Designing a minibinder against a Sporichthya ferredoxin subunit

The starting design is a 90-residue minibinder with two helices, and it has no reliably predicted way of sitting on its target, the ferredoxin subunit of a non-heme iron oxygenase from Sporichthya sp. All structures and binding effects described here are computed, and none is measured.

Target sequence: MGPVDDVKPGFLRQVSVDGVGLCVGRLMDGTLFAVDEMCTHEEVSLVDGYVDGDEVECPAHGSRFDVRTGAVTGEPARVPVRCFALRVEGEKTFVAL

Starting binder sequence: SPPSIEELLEKLEKILEDALEYYKEMVKRLKKRIERYREELRELEKSGGEDVEEEIRSIRELILNLIKKYEKFRRRIKDTKKELEKLRNQ

This is the structural model for those sequences.
């Protein structure tokens, strides 16, 4: 798994770590985040979704999750996503399970 | 030490440019997805039968939600372009 430092503001990237699919993104303020790849409402990748404020929105039915806490902030999802730590090694940033 | 006014304005321009790039990409992706689902809907409607009615209803709802998001990002593109023009013409 390579560094994620080149993820642009607002953009999302699929990353796999030890067989676990993740959605890595960057907020418009430059903050990186990592959450579960799949929306908890339906099997839809959040990587195809939308960043808005501190939330990621699923592209299917508009479930929203706070990317700092994983909490559901908008229906129809009812189960939070997991959040994963970011680790800095030198000048590179990696996702950690 | 705090950044100069010129440095702050350059950062704001970059932020708006990055946002515009993101919004344009989202519109492009949404258009492709809407077209794909419209094609799928047409095929299901041609096949007919009541055994596909639930799928048709679900896809129609999905298309409507995608159109709403498409229009949202189009407005953001328009607004961001206005902000950039305003910033650059000062």
């Amino acid at each position: 798994m390579g560094p994620v430092d080149d993820v642009k503001p607002g953009f999302l990237r699929q990353v796999s770590v030890d067989g676990v699919g993740l959605c890595v993104g960057r907020l418009m303020d430059g903050t990186l985040f990592a959450v579960d790849e799949m929306c908890t409402h339906e099997e839809v990748s959040l990587v195809d979704g939308y960043v808005d404020g501190d939330e990621v929105e699923c592209p299917a039915h508009g479930s929203r999750f706070d990317v700092r806490t994983g909490a559901v902030t908008g229906e129809p999802a009812r189960v939070p996503v997991r959040c994963f730590a970011l680790r800095v090694e030198g000048e590179k940033t990696f996702v950690a399970l | 030490s705090p950044p100069s006014i010129e440095e702050l304005l350059e950062k704001l321009e970059k932020i708006l440019e990055d946002a515009l790039e993101y919004y344009k990409e989202m519109v492009k992706r949404l258009k492709k997805r809407i077209e794909r689902y419209r094609e799928e809907l047409r095929e299901l409607e041609k096949s007919g039968g009541e055994d596909v009615e639930e799928e048709i209803r679900s896809i129609r709802e999905l298309i409507l939600n995608l159109i709403k998001k498409y229009e949202k990002f189009r407005r953001r593109i328009k607004d961001t372009k206005k902000e950039l023009e305003k910033l650059r013409n000062q």

Each round alters the running best, which is initially the starting design. Substitutions are always in the binder.

Round 1. Lys69, in helix 2, has no assignable contacts while the binder lacks a pose. Predict the consequence of Lys69→Leu for target engagement.

Result: Probably weaker engagement, so the starting design stays. The variant also lacks a dependable pose, leaving no contacts to explain the decline.

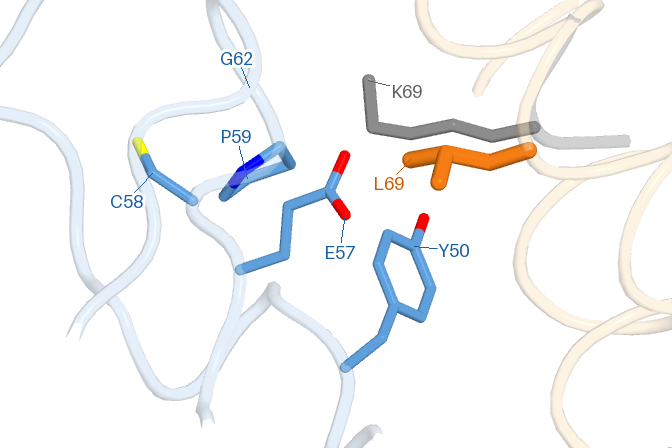
Lys69→Leu beside target Tyr50, Glu57 and Pro59, with the old side chain gray, the new one orange and target residues blue. Dashes in these pictures mark polar contacts in a single prediction; the discussion ignores those that don't recur across predictions.

Round 2. Tyr22 in helix 1 and Lys72 and Phe73 in helix 2 have no established partners. Would ordering Tyr22→Phe with Lys72→Arg and Phe73→Met give a better binder?

Result: No, a worse binder is predicted, and the set is dropped. The placement remains uncertain, and no one substitution can be blamed.

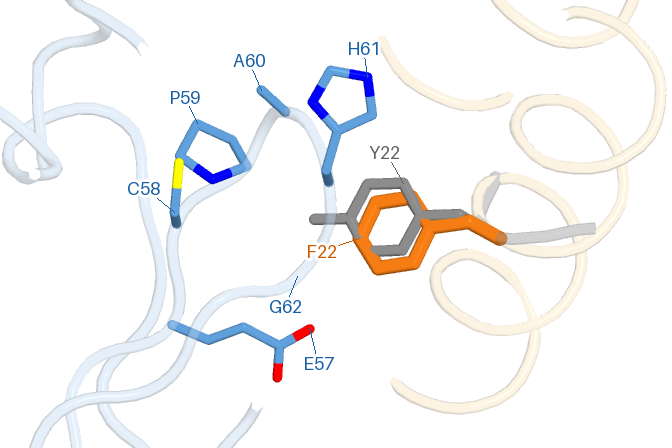
Tyr22→Phe near target Pro59, Ala60 and His61, with the old binder overlaid on the new pose.

Round 3. Leu66, in helix 2, likewise has no defined contacts. Does Leu66→Asp compromise binding relative to the running best?

Result: No, it roughly matches it in the prediction and is not adopted. Exchanging a hydrophobic side chain for an acidic one leaves the pose unresolved.

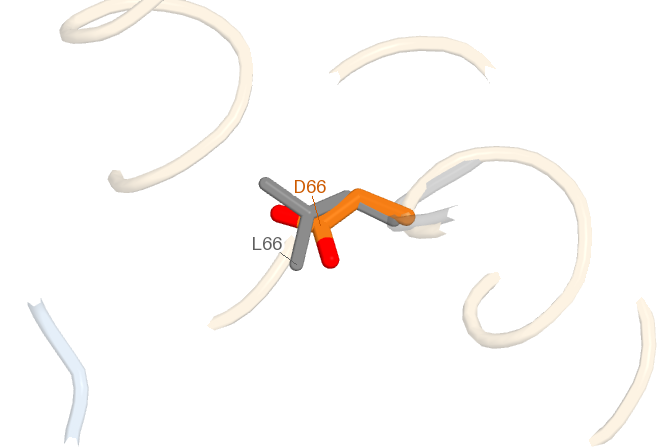
Leu66→Asp, with the old binder overlaid on the new pose and no target residue close enough to draw.

Round 4. Binder Asp51, in helix 2, has no known partner. Is a colleague right that the Asp51→Gly variant binds more poorly than the running best?

Result: No, predicted binding is comparable, and Asp51 stays. Glycine removes a charge and adds flexibility, but no clear pose emerges.

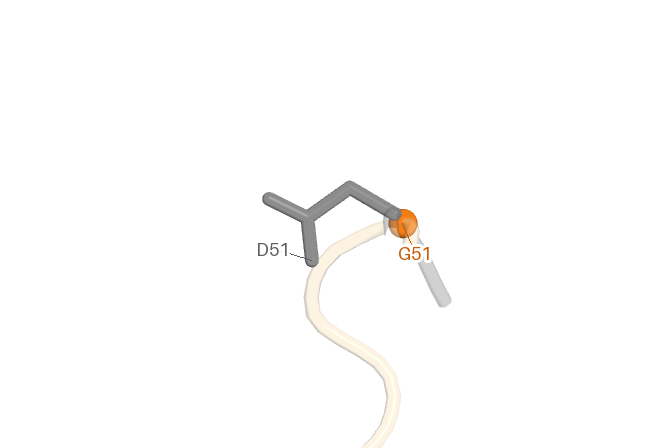
Asp51→Gly, with the old binder overlaid on the new pose and no target residue within drawing range.

Round 5. Ala19 in helix 1 and Asn65 and Lys69 in helix 2 have no assignable contacts. Does combining Ala19→Gly, Asn65→Leu and Lys69→Arg improve or worsen binding?

Result: Neither; it looks neutral in the model. The binder still has no settled placement, and none of these substitutions is kept.

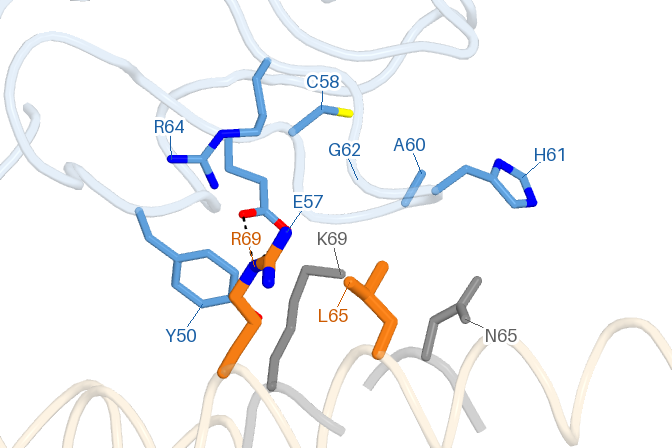
Lys69→Arg and Asn65→Leu near target Tyr50, Glu57 and His61.

Round 6. Arg33, in helix 1, has no defined partner. Predict the consequence of Arg33→Gln for target engagement.

Result: Probably stronger engagement, and this becomes the running best. A credible pose appears, with Gln33 hydrogen-bonding to target Tyr50. The amide suits a tyrosine hydroxyl and may help settle the helix, although that bond need not explain the whole gain.

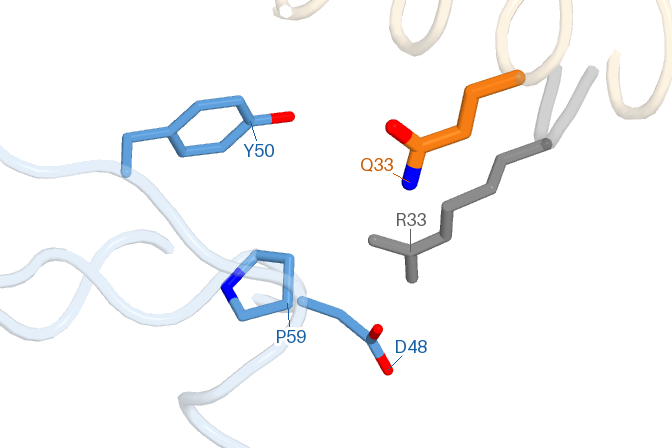
Arg33→Gln with target Asp48, Tyr50 and Pro59.

Round 7. Tyr22, in helix 1, rests against target Gly10 and Phe11 and hydrogen-bonds to the backbone of Val51. Would ordering Tyr22→Asn give a better binder?

Result: No, a far worse binder is predicted, so Tyr22 stays. The pose is no longer reliable. Asparagine can form hydrogen bonds, but it probably lacks both the reach to meet that backbone and the ring needed to cover the neighbouring surface.

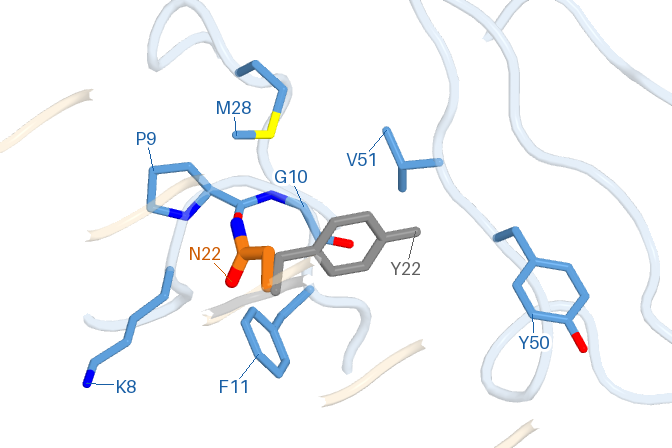
Tyr22→Asn overlaid on the earlier pose, near target Gly10, Phe11 and Val51.

Round 8. Lys69, in helix 2, now lies against target Tyr50 and forms a salt bridge with Glu57. Does Lys69→Val compromise binding relative to the running best?

Result: No, it is a predicted improvement and is carried forward. Val69 keeps the contact with Tyr50, binder Lys72 takes over the bridge to Glu57, and binder Tyr22 gains contact with target Met28. Meanwhile binder Glu21 leaves target Phe11, and binder Met26 and Gln33 lose their packing and hydrogen bond, respectively, with Tyr50. A compact side chain may let the helices seat better. Hydrophobicity alone seems insufficient, since leucine here fared worse in the starting design.

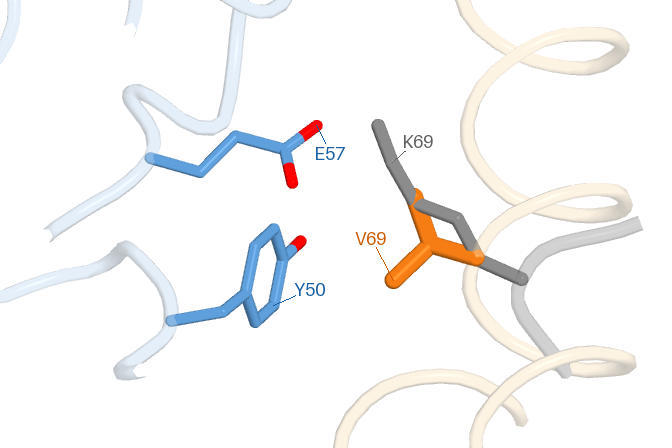
Lys69→Val with target Tyr50 and Glu57.

Round 9. Asp18, in helix 1, sits against target Pro9. Is a colleague right that the Asp18→Trp variant binds more poorly than the running best?

Result: Yes, the prediction agrees by a large margin, and Asp18 stays. The variant cannot be placed with confidence. Although aromatic rings often pair well with proline, tryptophan may be too bulky beside this loop.

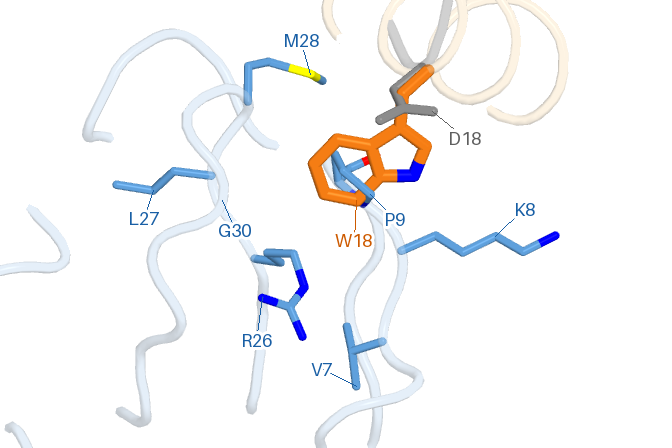
Asp18→Trp overlaid on the earlier pose, near target Lys8, Pro9 and Met28.

Round 10. Lys11 in helix 1 makes no lasting target contact. In helix 2, Leu66 grazes target Tyr50 and Pro59, and Arg76 forms a salt bridge with Asp52. Does combining Lys11→Ile, Leu66→Asp and Arg76→Tyr improve or worsen binding?

Result: It worsens predicted binding and is discarded. The binder adopts a different pose, with Tyr76 against target Arg87 and neither Ile11 nor Asp66 in steady contact. Losing the bridge to Asp52 could contribute, but that change is not isolated.

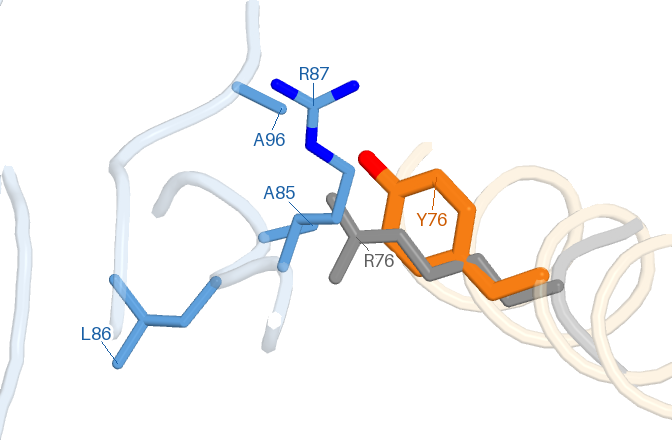
Arg76→Tyr near target Leu86 and Arg87, with the old binder overlaid on the new pose.

Round 11. Pro3 and Ser4, in the binder's opening loop, have no steady partners, while Arg76 pairs with target Asp52. Predict the consequence of Pro3→Leu, Ser4→Thr and Arg76→Asp for target engagement.

Result: Probably much weaker engagement, and the running best stands. No trustworthy pose remains. Placing a negative charge opposite Asp52 is a plausible cause, though the loop substitutions cannot be excluded.

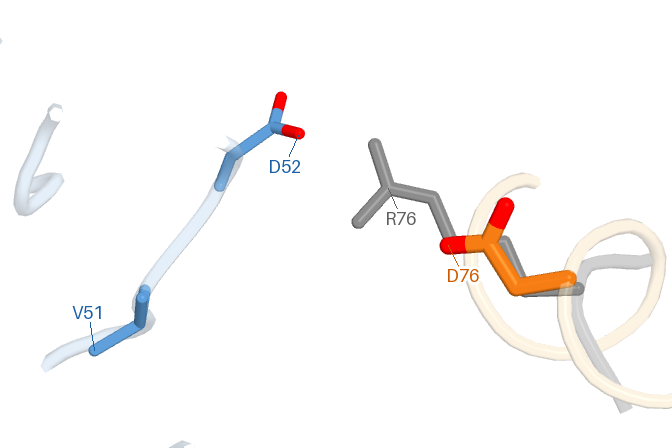
Arg76→Asp with target Val51 and Asp52.

Round 12. In helix 1, Ala19 contacts target Met28 and Glu25 lies against Phe11, while Arg76 in helix 2 bridges to Asp52. Would ordering Ala19→Val with Glu25→Gln and Arg76→Lys give a better binder?

Result: No, the modelled binder is far worse, loses its defined pose and is set aside. Valine might crowd Met28, or lysine might replace arginine poorly despite keeping the charge. Neither effect can be separated from the other or from that of Gln25.

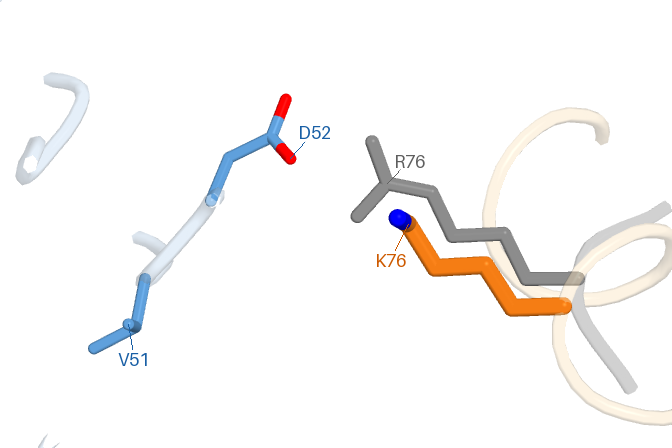
Arg76→Lys with target Val51 and Asp52.

Round 13. Asp18 contacts target Pro9, Gln33 only brushes Tyr50, and Val69 nestles against Tyr50. Does combining Asp18→Trp, Gln33→His and Val69→Arg compromise binding relative to the running best?

Result: Yes, it severely compromises predicted binding and is not kept. The pose becomes uncertain. Trp18 did comparable damage by itself, so this says little about His33 or Arg69.

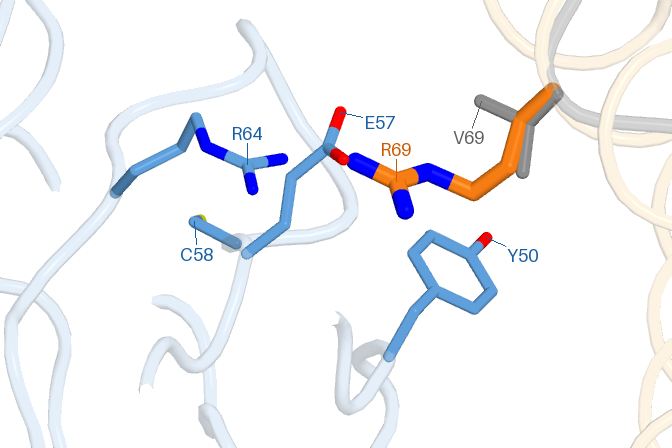
Val69→Arg overlaid on the earlier pose, near target Tyr50, Glu57 and Arg64.

Round 14. Ile15, in helix 1, makes marginal contact with target Met28. Is a colleague right that the Ile15→Arg variant binds more poorly than the running best?

Result: Yes, it is expected to bind far more poorly, and Ile15 stays for this round. The variant has no dependable pose, a loss that the faint original contact does not explain.

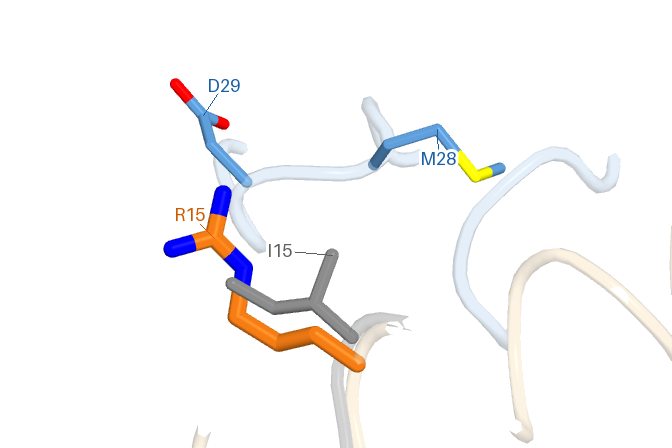
Ile15→Arg with target Met28 and Asp29.

Round 15. Glu21, in helix 1, now forms a salt bridge with target Lys8. Does Glu21→Phe improve or worsen binding?

Result: It improves predicted binding and joins the running best. Phe21 settles against target Phe11, and binder Arg29 gains hydrogen bonds to the backbone of target Asp48 and Gly49. Burying one aromatic ring against another plausibly offers more than a salt bridge that competes with water.

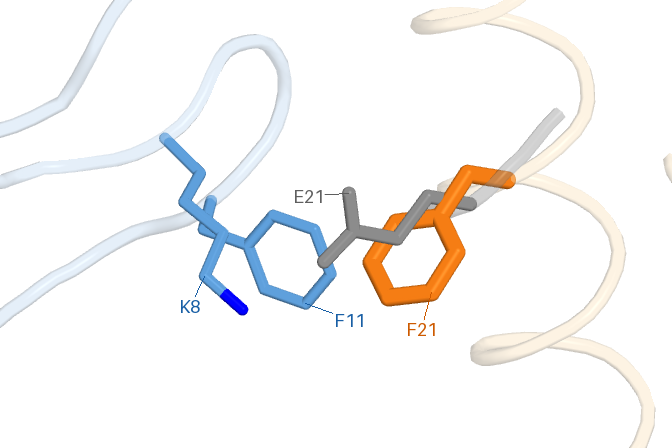
Glu21→Phe with target Lys8 and Phe11.

Round 16. Asn65, in helix 2, skims target Pro59, Ala60 and Gly62. Predict the consequence of Asn65→Leu for target engagement.

Result: Probably much weaker engagement, so the running best is unchanged. The binder can no longer be placed reliably, and the light contacts of Asn65 offer no clear reason.

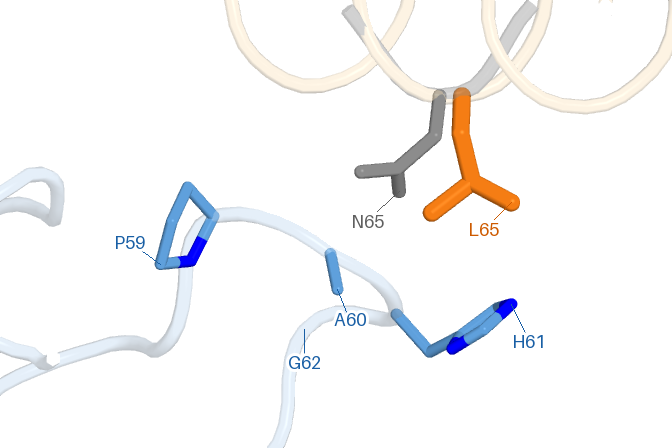
Asn65→Leu overlaid on the earlier pose, near target Pro59, Ala60, His61 and Gly62.

Round 17. Ile15 lightly touches target Met28, Gln33 brushes Tyr50, and Asn65 skims Pro59, Ala60 and Gly62. Would ordering Ile15→Arg with Gln33→Arg and Asn65→Leu give a better binder?

Result: Yes, a better binder is predicted, and all three are carried forward. Arg15 lies against target Asp29, and Leu65 against His61. The restored Arg33 hydrogen-bonds to Tyr50 and the backbone of Asp48, while binder Arg29 loses its backbone bonds.

Arg15 and Leu65 each did badly alone, and Gln33 once improved on Arg33, so these effects appear to depend on context. Arginine's long reach may secure a pose that accommodates the other two, but no single substitution can take the credit.

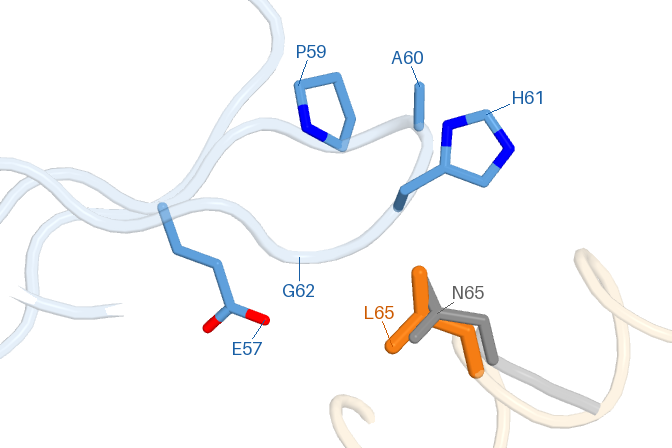
Asn65→Leu with target Pro59, Ala60, His61 and Gly62.

Round 18. Glu10 and Glu45, in helix 1, have no steady target contacts, and Leu66 in helix 2 grazes target Tyr50. Does combining Glu10→Ala, Glu45→Lys and Leu66→Ser compromise binding relative to the running best?

Result: No, it is a predicted improvement, and the set is kept. Ala10 and Lys45 make no lasting contact, Ser66 still only grazes Tyr50, and binder Met26 regains its contact with that ring. A smaller residue at position 66 or a more positive overall charge might help, but the contacts do not identify the cause.

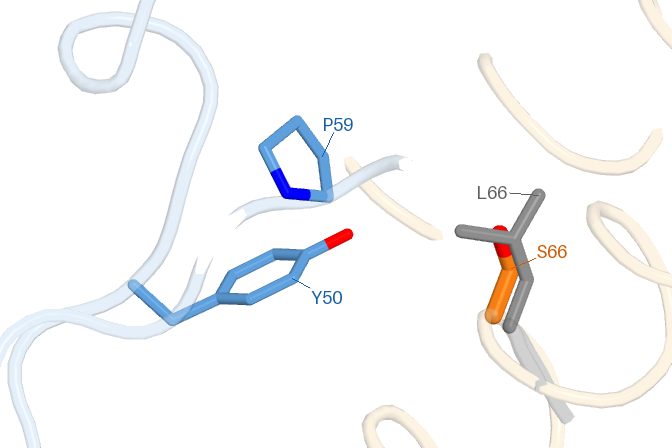
Leu66→Ser with target Tyr50 and Pro59.

Round 19. Phe73, in helix 2, rests against target Tyr50. Is a colleague right that the Phe73→Leu variant binds more poorly than the running best?

Result: Yes, predicted binding is far poorer, and Phe73 stays. The pose becomes unreliable. Leucine is still hydrophobic, so the size and flat shape of the ring probably matter here.

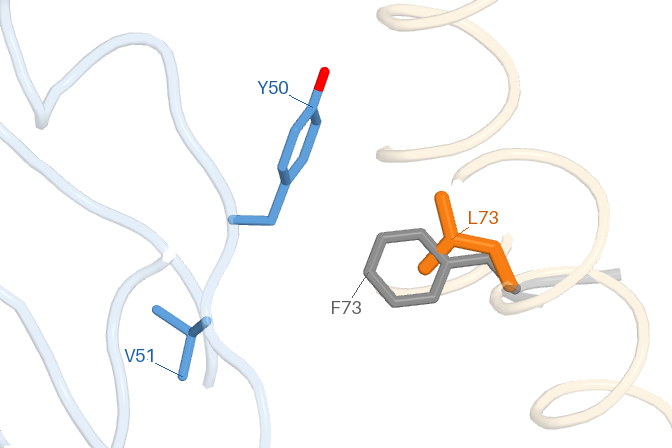
Phe73→Leu overlaid on the earlier pose, near target Tyr50 and Val51.

The best design overall comes from round 18. It has a confidently modelled interface and is predicted to bind far better than the start. It carries Glu10→Ala, Ile15→Arg, Glu21→Phe, Glu45→Lys, Asn65→Leu, Leu66→Ser and Lys69→Val, with position 33 back at its original arginine.

Final binder sequence: SPPSIEELLAKLEKRLEDALFYYKEMVKRLKKRIERYREELRELKKSGGEDVEEEIRSIRELILLSIKVYEKFRRRIKDTKKELEKLRNQ

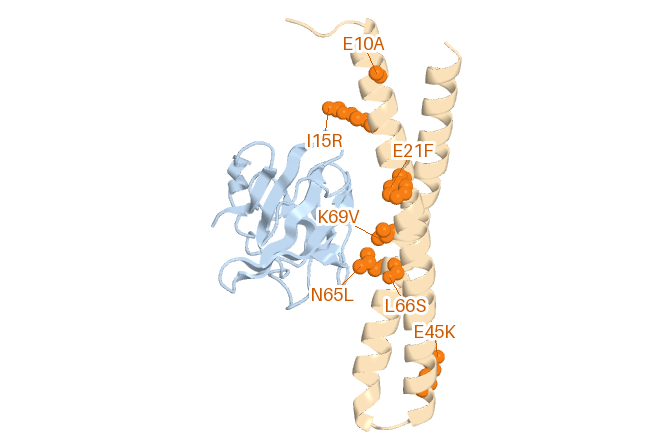
The whole final complex, with the target pale blue, the binder pale orange and side chains that differ from the start shown as orange spheres.

The predictions favor a binder that surrounds target Tyr50 with hydrophobic side chains: Met26, Leu30, a compact Val69 and an aromatic Phe73. Binder Arg33 adds hydrogen bonds to Tyr50 and the Asp48 backbone. Around target Phe11, they favor aromatic rings at binder positions 21 and 22, with Glu25 alongside. Tyr22 also meets target Gly10 and Met28 and reaches the Val51 backbone.

At the edges, binder Asp18 and Ala19 fit against target Pro9 and Met28, and Arg15 meets Asp29. Binder Leu62 and Leu65 cover the target's Ala60 to Gly62 stretch. The acidic target residues Asp52 and Glu57 appear to suit positive partners: Lys72 bridges to both, despite the like charge of target Arg64 nearby, and Arg76 bridges to Asp52.

The predictions argue against shortening Tyr22 to asparagine, replacing the Phe73 ring with leucine, or putting bulky tryptophan at position 18. Every variant that replaces Arg76 also fares worse, though each carries other changes. Arg15 and Leu65 are favored only in combination with each other and Arg33, and neither is favored as a lone substitution.